Mutational analysis of a minibinder against a Hydrogenovibrio HPt domain

A histidine, the kind of residue that HPt domains use to relay phosphoryl groups, lay within the largely helical site examined on the target, an HPt domain-containing protein from Hydrogenovibrio. All structures and outcomes were computed predictions, with no experimental test.

Target sequence: MLKEVIGEDLKEILEVFLQTAPGELAAIQQAFDQQDQAGLRLHSHTLKGSAANVGATGLSLQAKKVEDAVKANDLSSVGEDIQQIEETLSAVLQALQDYINKI

Starting binder, 84 residues: SEIAAIIVELAREDGQLMYYMLLRVLLRELGEERFIEMIESMTPEEFLEEQKRFNKDFDFDEDDEREVKEALRRVRERIRELLQ

In silico complex, binder last:
């Protein structure tokens, strides 16, 4: 789906993801550390949508877990979920950078 | 094009790429003149339906639906400012 609609002139949208996703993760971590549930929901929601858009379905589902945990008022697994997001985002960023470098 | 730049700028400000990717694809497929005509005539509900077709595997919640409609409004406002 995403690959079929992305041409060379759309790489600028992918570059926006590369530039902004690390900041969203940092905001998720900060909100969790400060017990800011509204911030946690906001930034996990944003990452969920942005990840889905670039085809990073696994990352999107991981962000969704954090968002759902906040909606359910049960943050017991969020620390582990954030660690998983960190690992997956690192791999996604590298893959997207490699893809952009080849086109 | 200045319209493409507006879409990218809004994507960067909002951090939500999904809604602006569809708009960018539509701009490419329609060209500027038809894109502007579409943006001015399309209702928020019609744009939401197009977004759901574009991302049919994505689970849109109430926040997503509101944000899709807001993205249309923001692009429309910026294009109107450009054309003044």
């Amino acid at each position: 789906m995403l690959k079929e609609v992305i041409g060379e002139d759309l790489k600028e949208i992918l570059e926006v993801f590369l530039q902004t996703a690390p900041g969203e993760l940092a905001a998720i971590q900060q909100a969790f550390d400060q017990q800011d549930q509204a911030g946690l929901r906001l930034h996990s929601h944003t990452l969920k949508g942005s990840a889905a858009n670039v085809g990073a379905t696994g990352l999107s589902l991981q962000a969704k877990k954090v968002e759902d945990a906040v909606k359910a008022n049960d943050l017991s697994s969020v620390g582990e979920d954030i660690q998983q997001i960190e690992e997956t985002l690192s791999a996604v960023l590298q893959a997207l950078q490699d893809y952009i470098n080849k086109i | 094009s200045e319209i493409a730049a507006i879409i990218v700028e809004l994507a960067r400000e909002d951090g939500q790429l999904m809604y602006y990717m569809l708009l960018r694809v539509l701009l490419r497929e329609l060209g500027e003149e038809r894109f502007i005509e579409m943006i001015e005539s399309m209702t928020p509900e019609e744009f939401l339906e197009e977004q759901k077709r574009f991302n049919k595997d994505f689970d849109f919640d109430e926040d997503d639906e509101r944000e899709v409609k807001e993205a249309l409004r923001r692009v429309r406002e910026r294009i109107r400012e450009l054309l003044q």

Each round mutated the best binder so far, called the reference, and was compared with it.

In round 1, p.Arg28Phe in helix 2 was predicted to destabilize the complex. The arginine had formed a salt bridge with target Asp9 and a hydrogen bond to the Val5 backbone. Phenylalanine can make neither, and the variant could not be placed reliably.

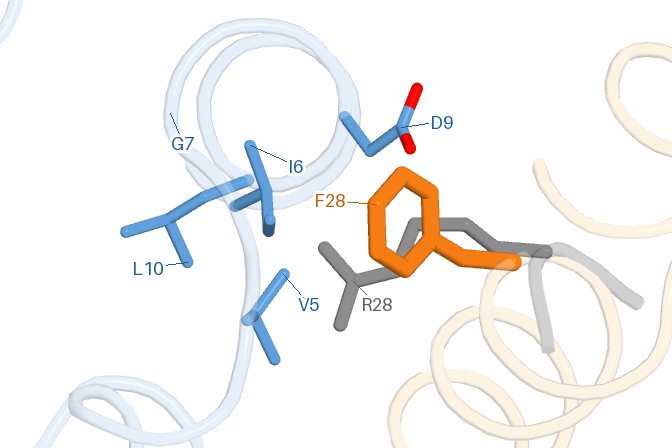
Mutation p.Arg28Phe near target Val5 and Asp9, with the old side chain gray, the new one orange and target residues blue. These views use one predicted model apiece and draw its polar contacts as dashes; only those that persist from model to model count as bonds in the text.

In round 2, p.Arg24Phe, one turn earlier, was expected to hurt. Binder Arg24 had paired with target Asp9 and Glu12 and rested on Leu10. No dependable binding mode emerged, suggesting that this acidic patch favored a positive partner.

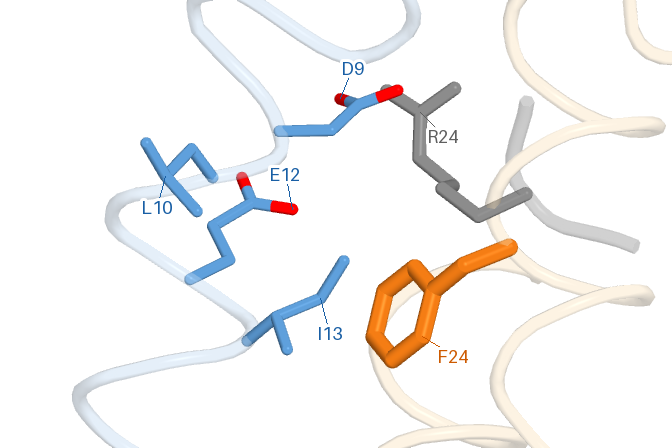
Mutation p.Arg24Phe beside target Asp9, Leu10 and Glu12.

In round 3, the loop mutation p.Asn55Leu had a large positive predicted effect and was kept. Asparagine had only grazed target Met1 and Asn53, whereas leucine packed against Ala52. Covering that small nonpolar side chain probably helped, although binder Asp59 also gained contact with target Lys64.

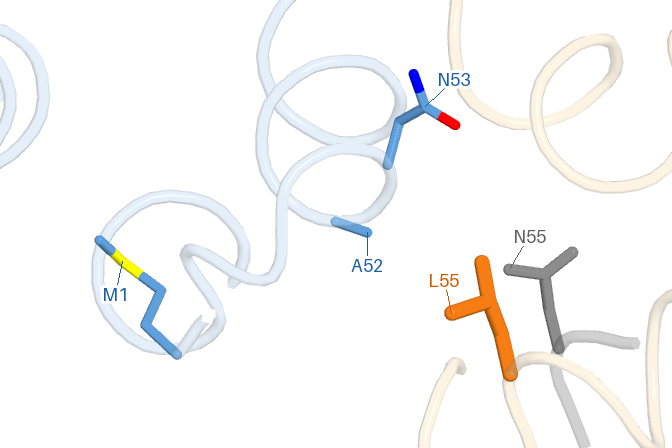
Mutation p.Asn55Leu with target Met1, Ala52 and Asn53.

In round 4, p.Val8Ala in helix 1 was predicted to destabilize the complex greatly. Valine had lain against target Glu12, and the variant's placement was uncertain. Alanine may have been too short to support this helix against the target.

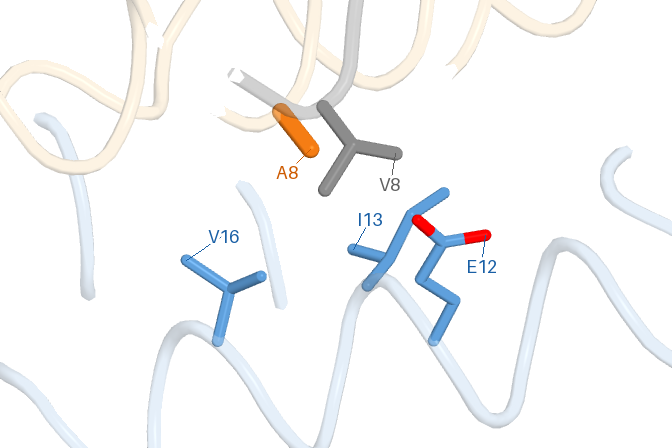
Mutation p.Val8Ala near target Glu12, Ile13 and Val16.

In round 5, p.Gln16Asn was expected to help and entered the reference. This loop residue stayed against target Thr46 and added a hydrogen bond to Ser50, perhaps because the shorter side chain positioned its amide better. Binder Arg28 also reached target Leu10.

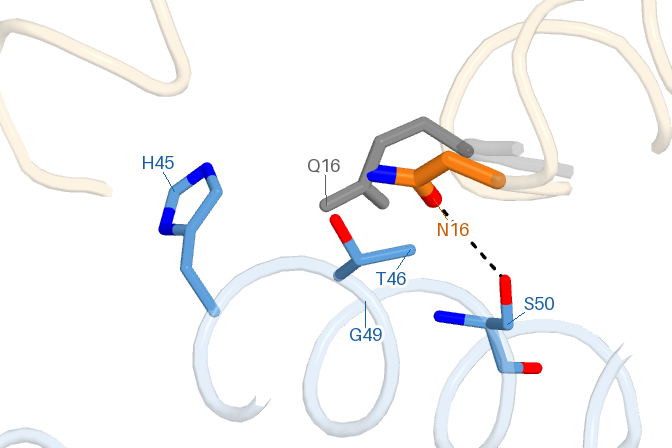
Mutation p.Gln16Asn beside target Thr46 and Ser50.

In round 6, the loop mutation p.Asp61Asn had a strongly negative predicted effect. Aspartate had formed a salt bridge with target Lys71 while lying near the like-charged Glu67. The neutral variant found no reliable placement, so the attraction apparently outweighed the repulsion.

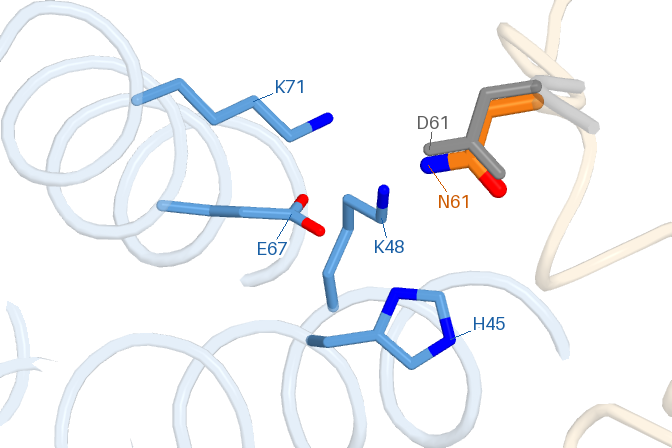
Mutation p.Asp61Asn, overlaid on the earlier pose, near target Lys48, Glu67 and Lys71.

In round 7, the loop mutations p.Met18Thr and p.Phe58Tyr were together predicted to stabilize the complex, and both were carried forward. Threonine kept methionine's contact with target Gly49, hydrogen-bonded to the Ser50 backbone and used its own backbone to bond with Asn53. Tyrosine preserved the ring's packing on target Lys48, Gly49 and Ala52 and added a hydrogen bond to the Gly49 backbone. Glycine leaves a helix backbone accessible, which may suit hydroxyl groups, but neither mutation could be credited alone.

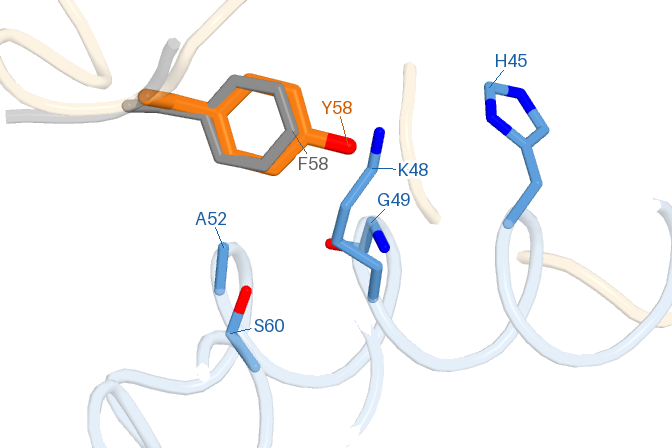
Mutation p.Phe58Tyr with target Lys48, Gly49 and Ala52.

In round 8, p.Asp61Asn on the updated reference was expected to hurt badly. Salt bridges to target Lys48 and Lys71 gave way to a hydrogen bond with Glu67, apparently a poor exchange. Binder Thr18 also lost its hydrogen bonds.

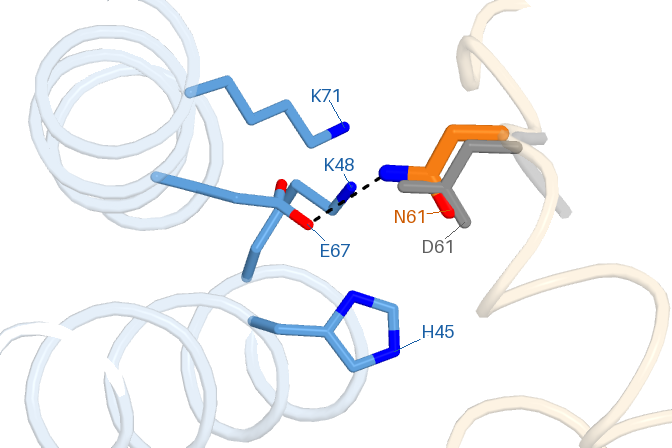
Mutation p.Asp61Asn among target Lys48, Glu67 and Lys71.

In round 9, p.Leu17Met with p.Tyr58Phe had a large negative predicted effect. Binder loop residue 17 left target Phe17, Asn53 and Val54 for Ile13 and Val16. The ring at binder position 58 lost its hydrogen bond and touched only target Gly49. The binder shifted as a whole, and the two contributions could not be separated.

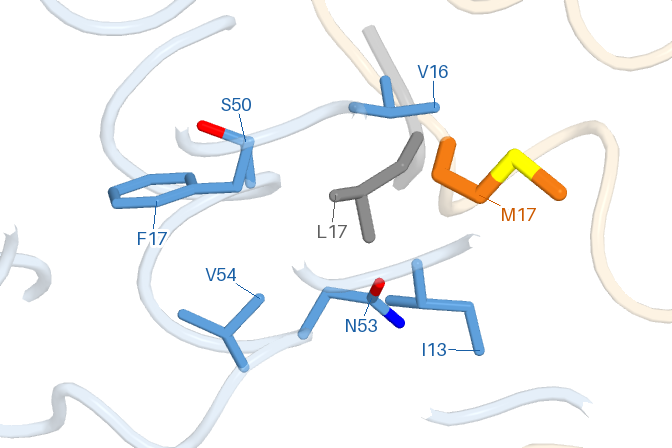
Mutation p.Leu17Met near target Ile13, Val16 and Phe17.

In round 10, p.Leu17Ile was predicted to be roughly neutral and was not kept. Isoleucine retained target Phe17 and Asn53, gave up Val54 and reached Ile13, Val16 and Ser50. Losses elsewhere, including the hydrogen bond from binder Arg12 to target Gln19, may have offset the broader packing.

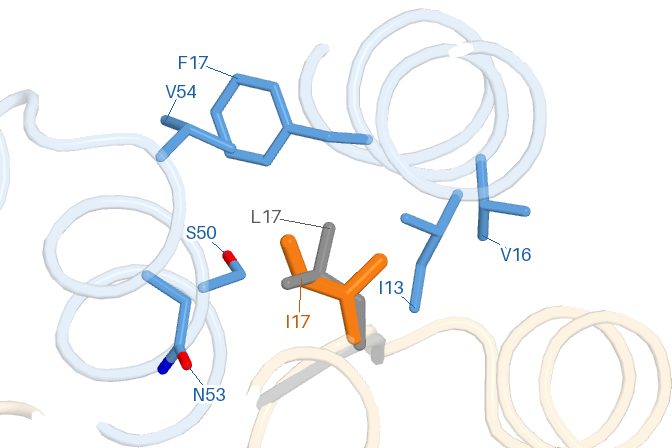
Mutation p.Leu17Ile with target Ile13, Phe17 and Val54.

In round 11, p.Phe54Leu in helix 4 was predicted to destabilize the complex severely. Phenylalanine had merely brushed target Met1 and Asn53, and leucine made no lasting contact, so direct interactions explained little. The ring may have supported its neighbors, since binder Leu55 lost its hold on target Ala52.

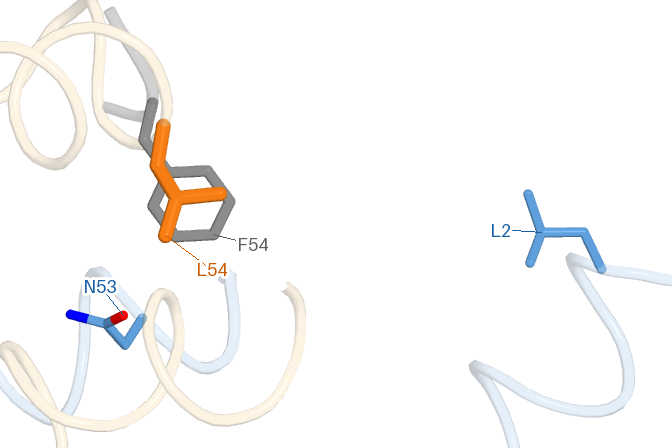
Mutation p.Phe54Leu near target Leu2 and Asn53.

In round 12, p.Arg24Phe on the current reference was expected to hurt greatly. Here the arginine had hydrogen-bonded to the backbone of target Asp9 and lain along Asp9, Leu10 and Ile13. The variant had no trustworthy placement, perhaps because a rigid ring could not supply both reach and polarity.

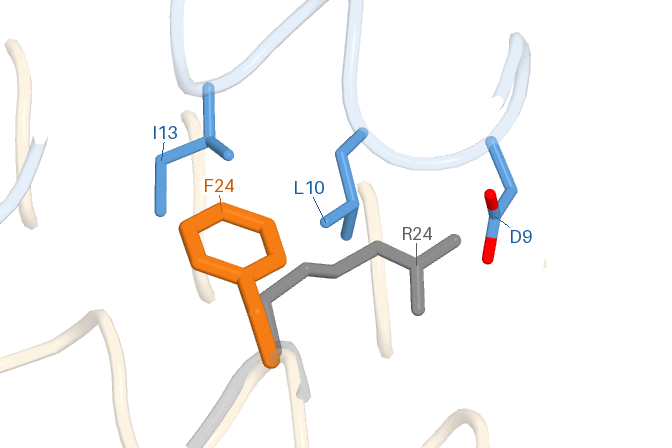
Mutation p.Arg24Phe, overlaid on the earlier pose, beside target Asp9, Leu10 and Ile13.

In round 13, the predicted effect of p.Met21Arg in helix 2 was strongly negative. Methionine had packed against target Ile13, Leu14 and Asn53. Arginine kept only Asn53, adding a hydrogen bond to its backbone, which probably could not repay the lost hydrophobic packing.

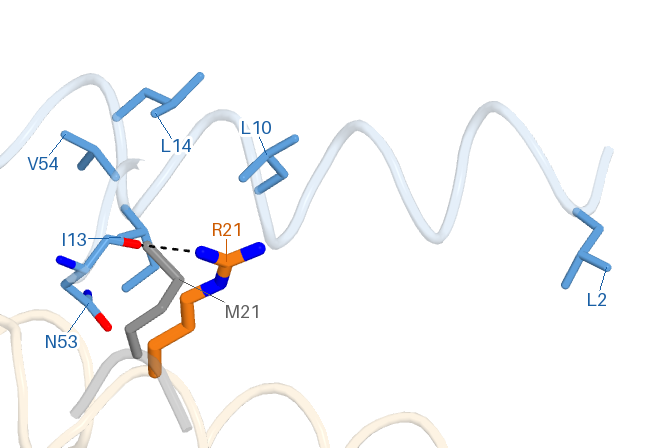
Mutation p.Met21Arg among target Ile13, Leu14 and Asn53.

In round 14, p.Ala11Asp in helix 1 was predicted to destabilize the complex markedly. Alanine had sat against target Val16, whereas aspartate found no stable partner. A carboxylate is costly to bury and likely suited that nonpolar spot poorly.

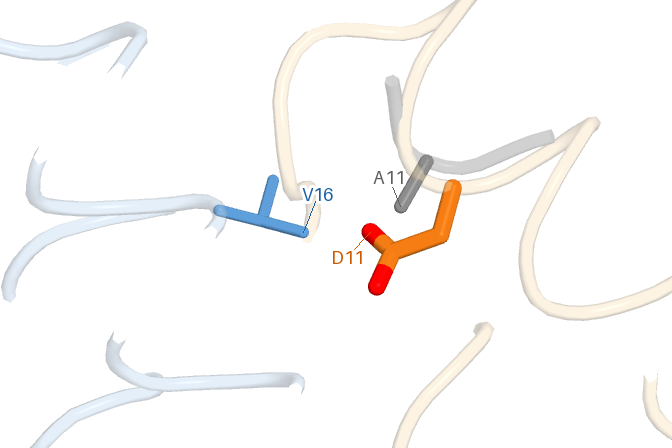
Mutation p.Ala11Asp beside target Val16.

In round 15, p.Tyr20Arg with p.Leu55Gln was expected to hurt substantially. In helix 2, tyrosine had scarcely reached target Ile13, while arginine packed there and formed a salt bridge with Glu12. Glutamine touched target Met1 instead of Ala52. Losing leucine was a plausible cause, given round 3, but was not tested alone here.

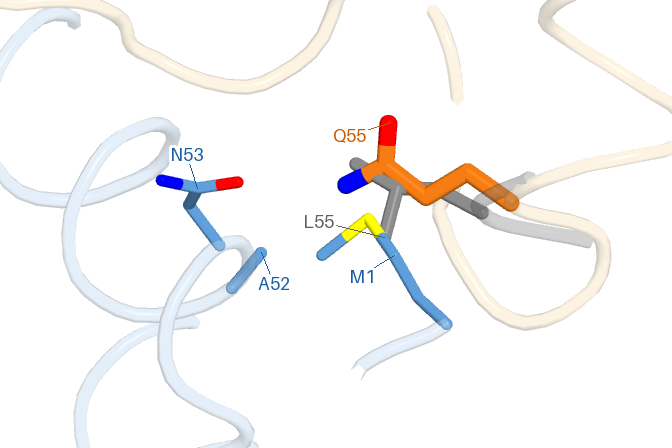
Mutation p.Leu55Gln with target Met1 and Ala52.

In round 16, p.Asp61Tyr had a large negative predicted effect. A bulky neutral ring replaced the partner of target Lys48 and Lys71, and the binding mode became uncertain. As with asparagine, the missing charge was the likely reason.

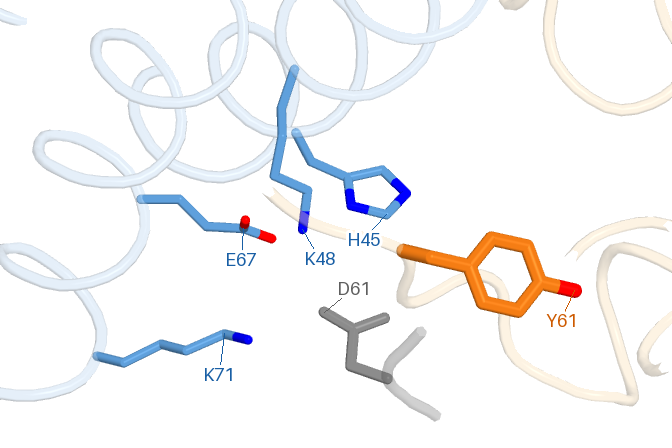
Mutation p.Asp61Tyr, overlaid on the earlier pose, near target Lys48 and Lys71.

In round 17, p.Leu17Ile with p.Thr18Phe was predicted to destabilize the complex strongly. Isoleucine packed as in round 10. Phenylalanine lay on target Gly49 and Asn53 but lacked threonine's hydrogen bond to the Ser50 backbone. Because isoleucine alone had been neutral, the damage probably came from phenylalanine, alone or in combination.

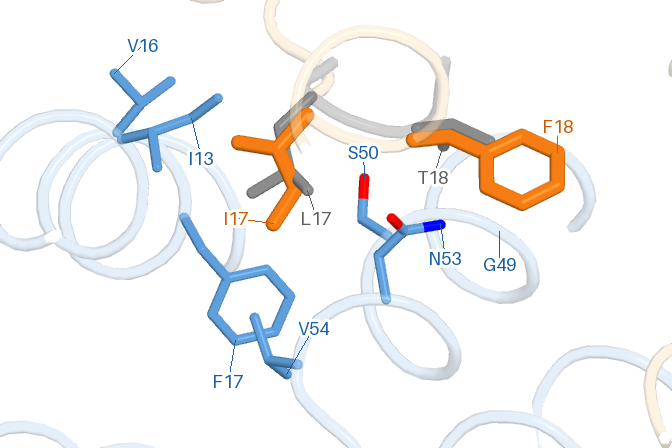
Mutations p.Leu17Ile and p.Thr18Phe near target Phe17, Gly49, Ser50 and Asn53.

In round 18, p.Asn16His with p.Glu67Asn was expected to hurt severely. The new histidine still touched target Thr46, but binder residue 67, in helix 5, lost its hydrogen bond to target His45. Either that loss or the added bulk at binder position 16 could have been responsible.

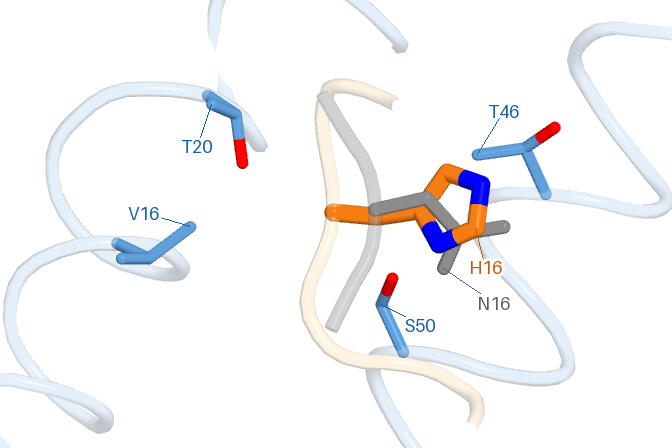
Mutation p.Asn16His beside target Thr46 and Ser50.

The best design overall came from round 7 and carried p.Gln16Asn, p.Met18Thr, p.Asn55Leu and p.Phe58Tyr. It was predicted to be far better than the start, with a confidently modelled interface.

Final sequence: SEIAAIIVELAREDGNLTYYMLLRVLLRELGEERFIEMIESMTPEEFLEEQKRFLKDYDFDEDDEREVKEALRRVRERIRELLQ

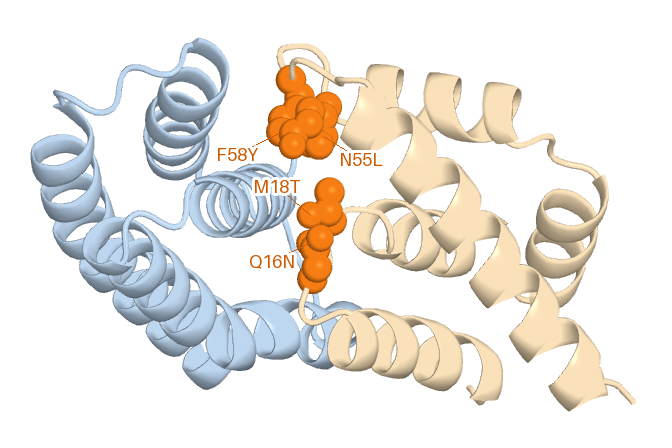
The final complex, with the target pale blue, the binder pale orange and the mutated side chains as orange spheres.

The predictions favored nonpolar binder residues over the target's hydrophobic surface: Val8 and Met21 on target Ile13, Ala11 on target Val16, leucine or isoleucine at position 17 on target Phe17, and Leu55 on target Ala52. Around target Thr46, Gly49 and Ser50, they favored the binder's compact polar Asn16 and the hydroxyl-bearing pair Thr18 and Tyr58. Charged residues flanked this center, with binder Arg24 and Arg28 at target Asp9, binder Asp61 at target Lys48 and Lys71, and binder Glu67 at target His45. The predictions argued against neutralizing binder position 61, replacing either arginine with phenylalanine, introducing charge at 11 or 21, placing a large ring at 18, or shrinking Val8 or Phe54, even though the latter hardly met the target.